The target was the UPAR/Ly6 domain of the urokinase plasminogen activator surface receptor from Bos taurus.

Target sequence: LRCLQCENTTSCSVEECTPGQDLCRTTVLSVWEGGNEMNVVRKGCTHPDKTNRSMSYRAADQIITLSETVCRSDLCNKPNPGRDATVSRNRY

Starting nanobody, numbered sequentially along the chain: QLQLVESGGGLVQAGGSMRLSCAASGTSYPEYMGWHRQAPGKQRELVAKILGDGTRYDDSVKGRFTISRDNTKNTVYLQMNSLKVEDTAVYYCAAVDTTYEIKLYWGQGTQVTVSS

Structure prediction before any mutation:
């Protein structure tokens, strides 16, 4: 399986997944404070026991959210250009 | 899995400088790293944060404090200049790891005391 690997939003390469990693992922980490948002998007290979998930943490006056989506086809985790990191992975 | 070790705290006179370090030990590179502080009788508050290439500061420390990261050492630093008595607090490092278990981690804290 091949997946996009992105360590930031602008630099991506093709990752050949190791045996046992049969999913591609997109992970969005957002930090909200006072109506302001910072975010980062990561892409890569992941293990087949992963499912779509989201989590939230509170740290002081911040809300830290994480959204992760997975898919099973070759290079299926291509970016959705022009959309911010607040795009919900729980959308229908 | 991820351990955070703060160092560099201590006693300093007002107007002085101090550098805190937070080393993240483990197998991953934390996406979010930040410094929080808690003064006696107060709630823990954000001081500075770094997420990817972005940094943000609390207004009370802008221009005096600088957060930076050494990705080769998985270490974040807080350079604190022009220190004030109101900066006295326990300073905590926080991190979010997205490689293995997605979880918020905290260090044990380091005391910074600014005397007048």
């Amino acid at each position: 399986l091949r997946c996009l690997q992105c360590e930031n939003t602008t630099s991506c390469s093709v990752e050949e997944c190791t045996p046992g990693q049969d999913l591609c992922r997109t992970t969005v980490l957002s930090v909200w404070e006072g109506g302001n948002e910072m975010n980062v998007v990561r892409k890569g290979c992941t293990h087949p026991d992963k499912t779509n998930r989201s989590m939230s943490y509170r740290a002081a006056d911040q809300i830290i959210t994480l959204s992760e989506t997975v898919c099973r086809s070759d290079l299926c985790n291509k970016p959705n250009p022009g959309r911010d990191a607040t795009v919900s992975r729980n959308r229908y | 899995q991820l351990q955070l070790v703060e160092s560099g705290g201590g006693l300093v006179q007002a107007g002085g400088s101090m550098r805190l370090s937070c080393a993240a030990s483990g197998t991953s590179y934390p996406e979010y790293m930040g410094w929080h502080r808690q003064a006696p009788g107060k709630q823990r508050e954000l001081v500075a944060k770094i997420l990817g290439d972005g940094t943000r500061y609390d207004d009370s420390v802008k221009g005096r404090f600088t957060i930076s990261r050494d990705n080769t050492k998985n270490t974040v630093y807080l350079q604190m200049n022009s220190l004030k008595v109101e900066d006295t607090a326990v300073y905590y490092c926080a991190a979010v790891d997205t490689t293995y278990e997605i979880k918020l981690y905290w260090g044990q804290g380091t005391q910074v005391t600014v005397s007048s």

No experiment stands behind the structures or binding outcomes described here; all are predictions.

## Candidate 1

Were Y100P and L104Q adopted, the target was predicted to be held about as tightly as by the starting nanobody, which stayed. In CDR3, Pro100 remained peripheral, like the tyrosine, and Gln104 kept leucine's contact with target Tyr57, although the binder shifted.

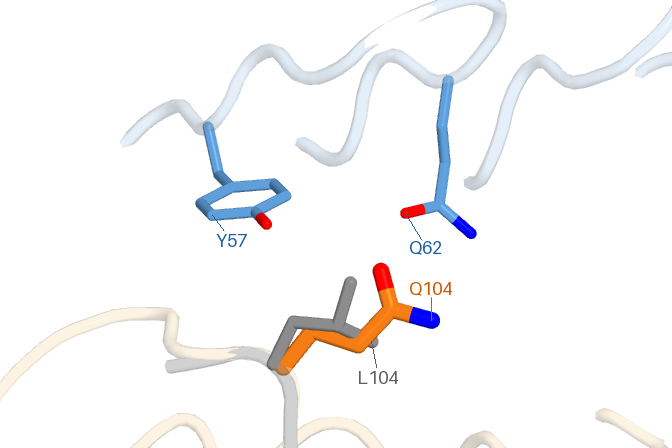
L104Q near target Tyr57 and Gln62, old binder overlaid on the new pose, with the old side chain gray, the new orange and target residues blue. Dashes in these pictures mark polar contacts in a single prediction; the description keeps to bonds found in a majority of the models.

## Candidate 2

For predicted binding, K49F, L51W, R56Q and V96Y together were detrimental. Binder Lys49 had formed a salt bridge with target Glu33, while Leu51 lay against target Leu29, Met38, Asn39 and Val40. Three new aromatic rings may have crowded the interface, but no reliable pose emerged to confirm this.

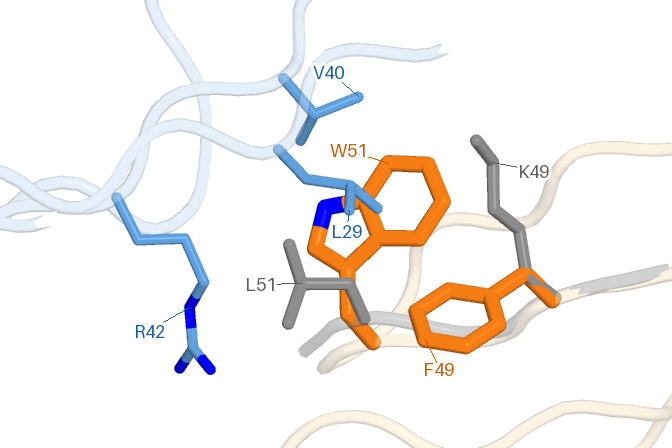
L51W and K49F in overlay, with target Leu29, Val40 and Arg42.

## Candidate 3

The variant with Y32S, K49H, G54M and R56N was modelled as an equally effective binder and was set aside. In a shifted pose, His49 lacked the salt bridge to target Glu33, and Ser32 lost tyrosine's packing. The long Met54 reached target Val40, Arg42 and Tyr92, perhaps compensating.

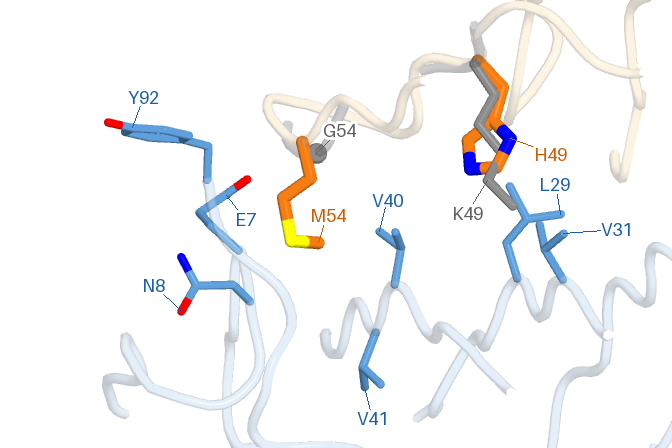
G54M and K49H in overlay, with target Leu29, Val40 and Tyr92.

## Candidate 4

If tested, Y29D, P30V, V96I and L104E were expected to finish level with the best design so far, so none was kept. Asp29 gained a salt bridge to target Arg42, while Ile96 retained target Ile64 but lost Leu29. Glu104 still lay against target Tyr57.

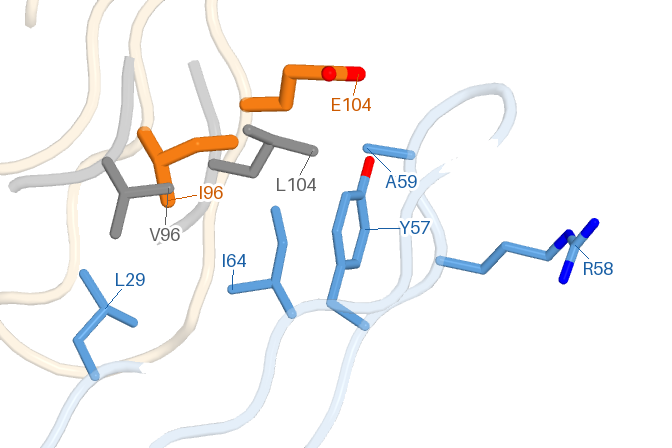
L104E and V96I, with target Leu29, Tyr57 and Ile64.

## Candidate 5

The Y32L and G54L variant was predicted to bind about as well as the starting design, which remained in place. The binder moved, and Leu32 kept target Val31 but, lacking a hydroxyl, lost the hydrogen bond to target Gln62. Leu54 only grazed the surface.

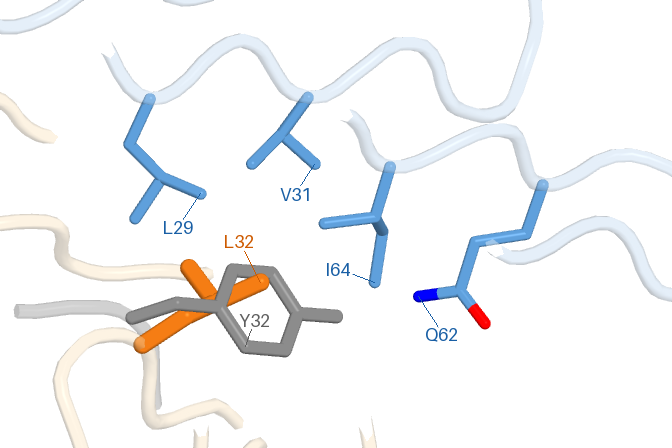
Y32L, with target Val31, Gln62 and Ile64.

## Candidate 6

Assessed for target binding, the L51S and R56Y variant was computed to be weaker. It could not be placed reliably. Small, polar serine plausibly failed to replace leucine's hydrophobic packing, though losing Arg56's contacts with target Asn36 and Met38 could also have mattered.

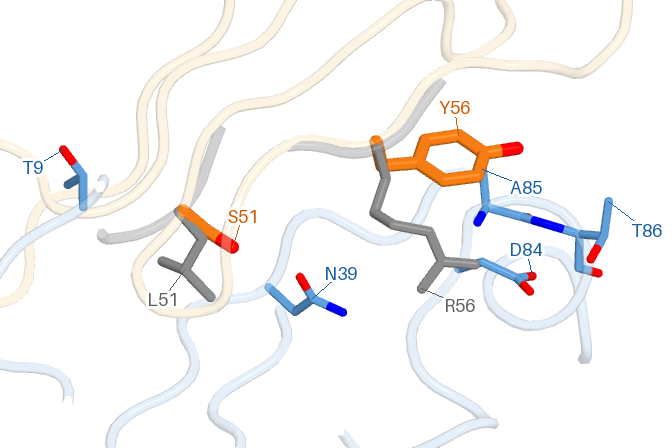
L51S and R56Y in overlay, with target Thr9, Asn39 and Asp84.

## Candidate 7

With K103F and L104I, the predicted grip on the target was about the same, and neither was retained. Ile104 replaced leucine against target Tyr57, a conservative exchange. Lys103 had only brushed that ring, and Phe103 found no lasting partner.

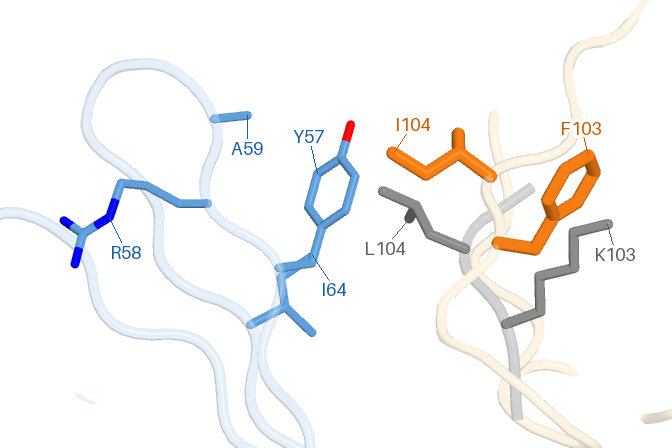
L104I and K103F, with target Tyr57, Arg58 and Ala59.

## Candidate 8

Y29D, P30V, D53T and V96I were neutral for computed binding and were dropped. Binder positions 29, 30 and 53 made no stable target contact before or after, and Ile96 again rested on target Ile64.

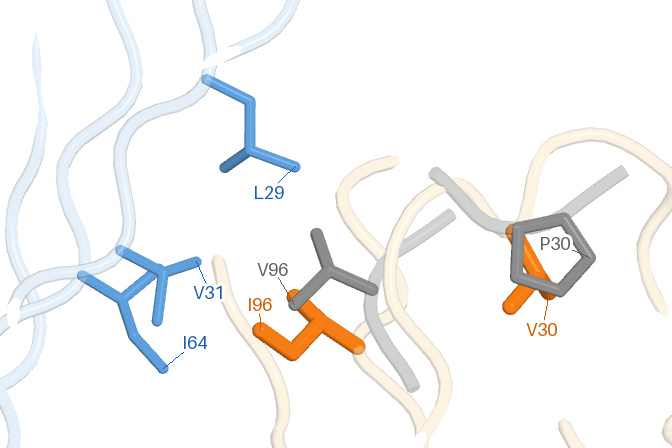
V96I and P30V, with target Leu29, Val31 and Ile64.

## Candidate 9

The variant with Y29D, Y32L, G54N and T98V was a stronger predicted binder and became the best design so far. Unlike glycine, Asn54 offered an amide, and it hydrogen-bonded to the backbone of target Asn39. Val98 kept target Leu66, while its backbone and that of Thr99 gained hydrogen bonds to target Arg53. Leu32 still covered target Val31, and Asp29 had no steady partner. The added hydrogen bonds may explain the gain, but no swap was isolated.

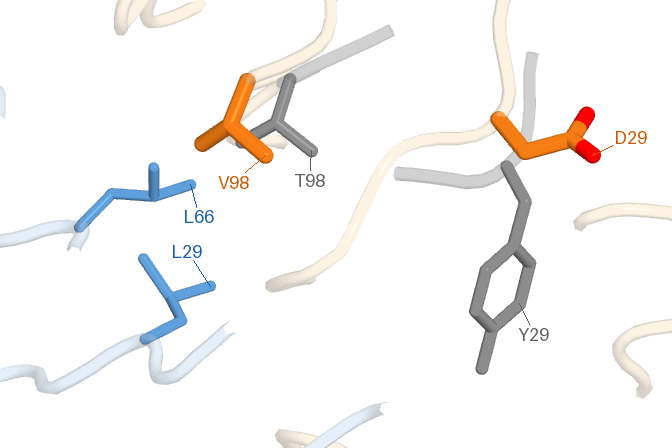
T98V and Y29D in overlay, with target Leu29 and Leu66.

## Candidate 10

In a test, E31Q and T99E were expected to tie with this new design, which stayed. Gln31 reduced the salt bridge with target Arg42 to a hydrogen bond, while Glu99 gained a salt bridge to target Lys50. One charge pair may have offset the other.

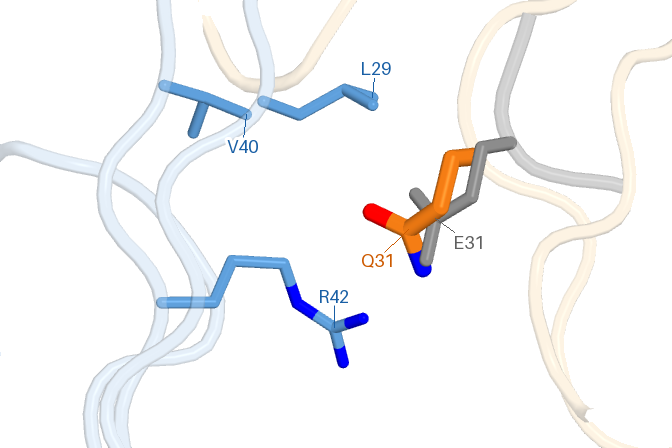
E31Q, with target Leu29, Val40 and Arg42.

## Candidate 11

The K49N and L51A variant was predicted to bind less avidly than the best design so far. Uncharged Asn49 lost the salt bridge to target Glu33. Ala51 reached only target Val40, where leucine had also covered Met38 and Asn39. Charge, reach or both probably mattered here.

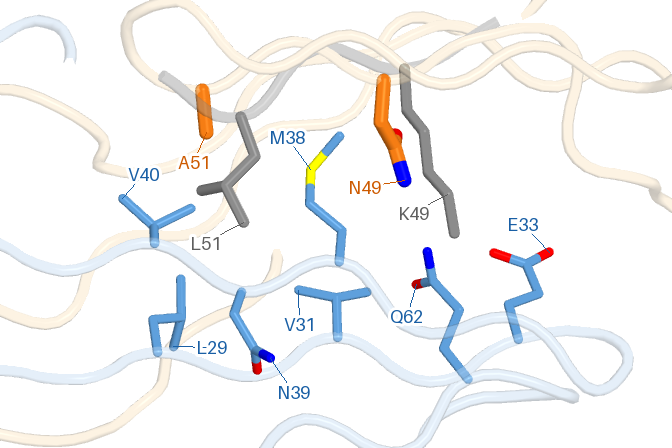
K49N and L51A, with target Glu33, Met38, Asn39 and Val40.

## Candidate 12

With L51N, G52Q, V98S and T99W, computed binding was far weaker. No dependable pose was found, so the cause remained uncertain. Polar residues had replaced hydrophobic Leu51 and Val98, which had covered target Val40 and Leu66 respectively, and each acquired a bulkier neighbor.

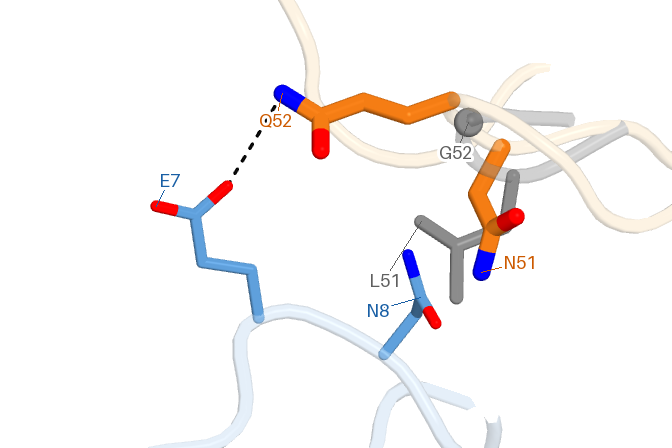
L51N and G52Q in overlay, with target Glu7 and Asn8.

## Candidate 13

Adopting D29Y, P30V, T99S and E101R was predicted to leave the target held equally tightly, and none was carried forward. Ser99 lost the backbone hydrogen bond to target Arg53. Binder position 101 only skimmed target Met55 with either charge, which may explain why reversal was tolerated.

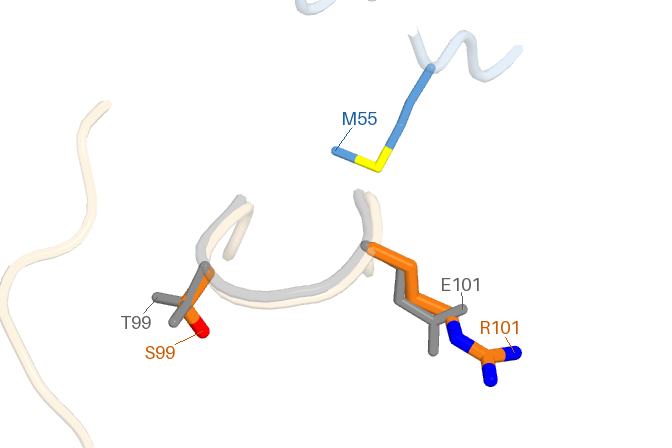
T99S and E101R, with target Met55.

## Candidate 14

For modelled binding, T55L, Y100D, E101T and I102V were slightly detrimental. The shorter Val102 kept target Met55, Tyr57 and Ile64 but lost Ser56. A backbone hydrogen bond to target Arg53 passed from binder Thr99 to Asp100. Reduced packing was one possible cause of the small decline.

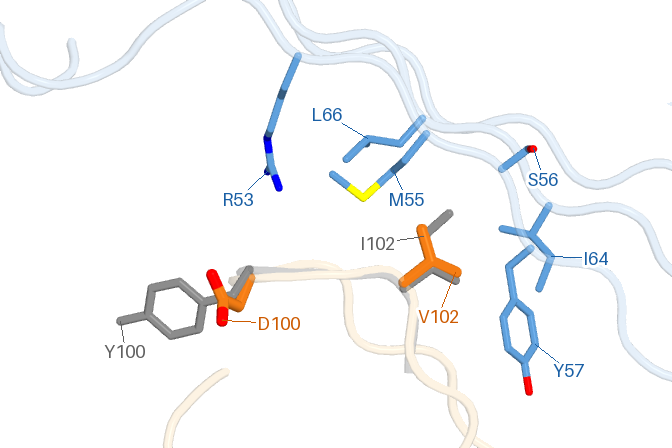
I102V and Y100D, with target Arg53, Met55, Ser56 and Tyr57.

## Candidate 15

P30V, V98T, Y100G and L104E were expected to come out level with the best design so far and were left behind. Thr98, similar in shape to valine, preserved the contacts with target Leu66 and Arg53. Gly100 added a backbone hydrogen bond to that arginine, while Glu104 loosened from target Tyr57.

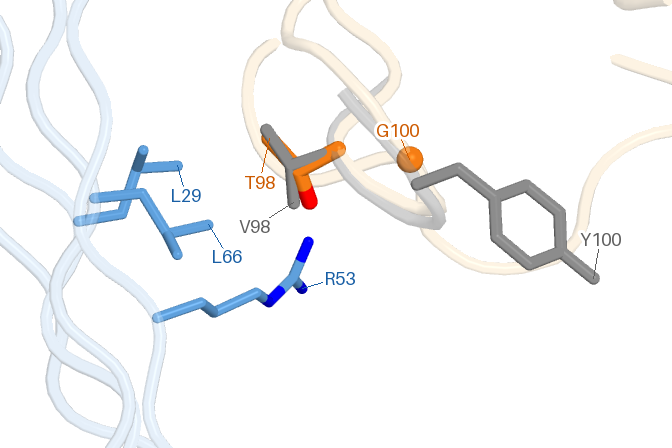
V98T and Y100G, with target Leu29, Arg53 and Leu66.

## Candidate 16

The P30V and E31F variant was predicted to bind more avidly, and both swaps were kept. Phe31 gave up glutamate's salt bridge but spread across target Thr27, Leu29, Val40 and Arg42. An aromatic ring suits such a patch, since it can cover aliphatic side chains and lie against arginine. Val30's backbone hydrogen-bonded to target Arg42, and binder Asp29 paired with target Arg25. P30V had appeared in several neutral candidates, which pointed toward Phe31 without isolating it.

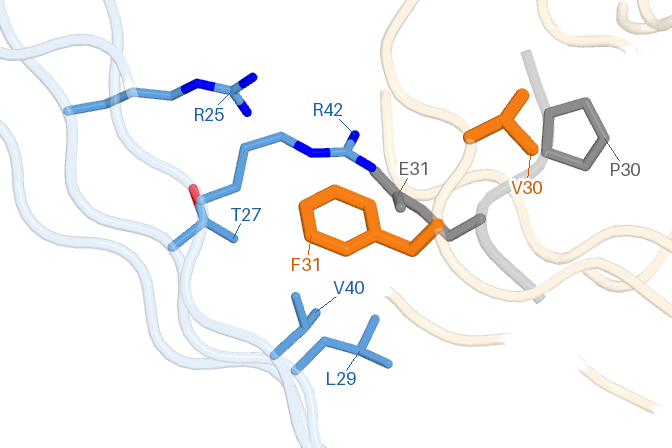
E31F and P30V, with target Arg25, Thr27, Leu29, Val40 and Arg42.

## Candidate 17

The variant with S28D, F31E, D53G and T99G was a far weaker predicted binder. Glu31 restored the salt bridge to target Arg42 but abandoned Thr27 and Val40. The recent bonds from binder Asp29 and Val30 vanished, and Gly53 lost target Asn8. The restored charge pair apparently could not cover these losses.

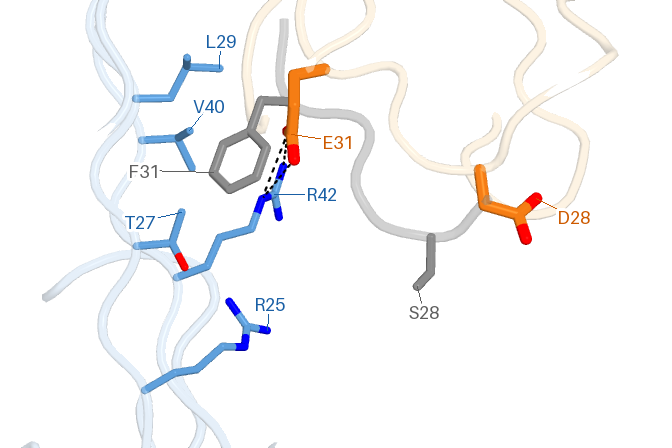
F31E and S28D, with target Arg25, Thr27, Val40 and Arg42.

## Candidate 18

If tested, D53G and D97E were expected to come out slightly ahead of the best design so far, and both were adopted. Gly53 lost aspartate's hydrogen bond to target Asn8, but the backbone of binder Gly52 supplied one. Binder Lys49 and Asn71 gained hydrogen bonds to target Gln62 and Glu7, respectively, while Val98 lost its bond to target Arg53. Neither new residue touched the target steadily, so any benefit was probably indirect.

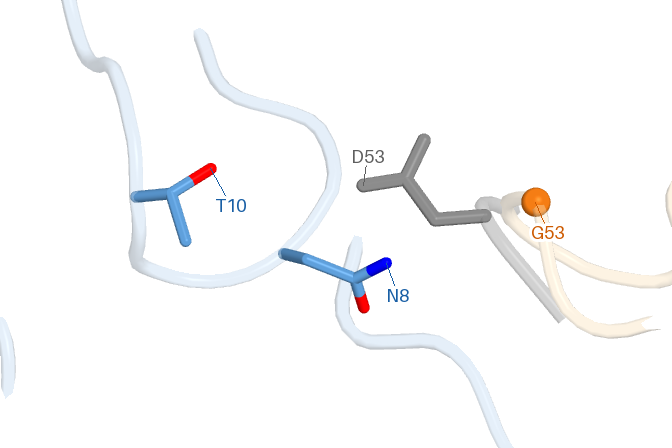
D53G, with target Asn8 and Thr10.

## What the predictions favored

The best design overall carried Y29D, P30V, E31F, Y32L, D53G, G54N, D97E and T98V. It was predicted to bind far better than the start, with moderate confidence in its modelled interface.

Final sequence: QLQLVESGGGLVQAGGSMRLSCAASGTSDVFLMGWHRQAPGKQRELVAKILGGNTRYDDSVKGRFTISRDNTKNTVYLQMNSLKVEDTAVYYCAAVEVTYEIKLYWGQGTQVTVSS

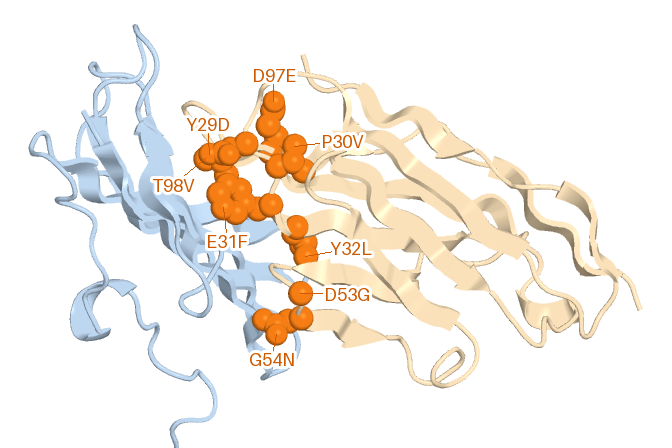
The final complex, with the target pale blue, the binder pale orange and side chains that differ from the start as orange spheres.

The predictions favored hydrophobic cover of the target's strands: an aromatic ring at binder position 31 over target Thr27, Leu29, Val40 and Arg42, leucine at 51 against target Met38 and Val40, and, more tentatively, isoleucine at 102 along target Met55 to Tyr57. Compact, branched residues at binder positions 96 and 98 suited target Ile64 and Leu66.

Around that core, the favored polar contacts joined binder Asp29 to target Arg25 and Arg42, binder Lys49 to target Glu33, and binder Asn54 to the backbone of target Asn39. Binder positions 100 and 104 accepted varied side chains.

The clearest thing to avoid was replacing binder Leu51: every such candidate was predicted to be weaker, although each carried other swaps. Losing binder Lys49 without compensating contacts, or trading Phe31 back for a salt bridge, also looked unfavorable.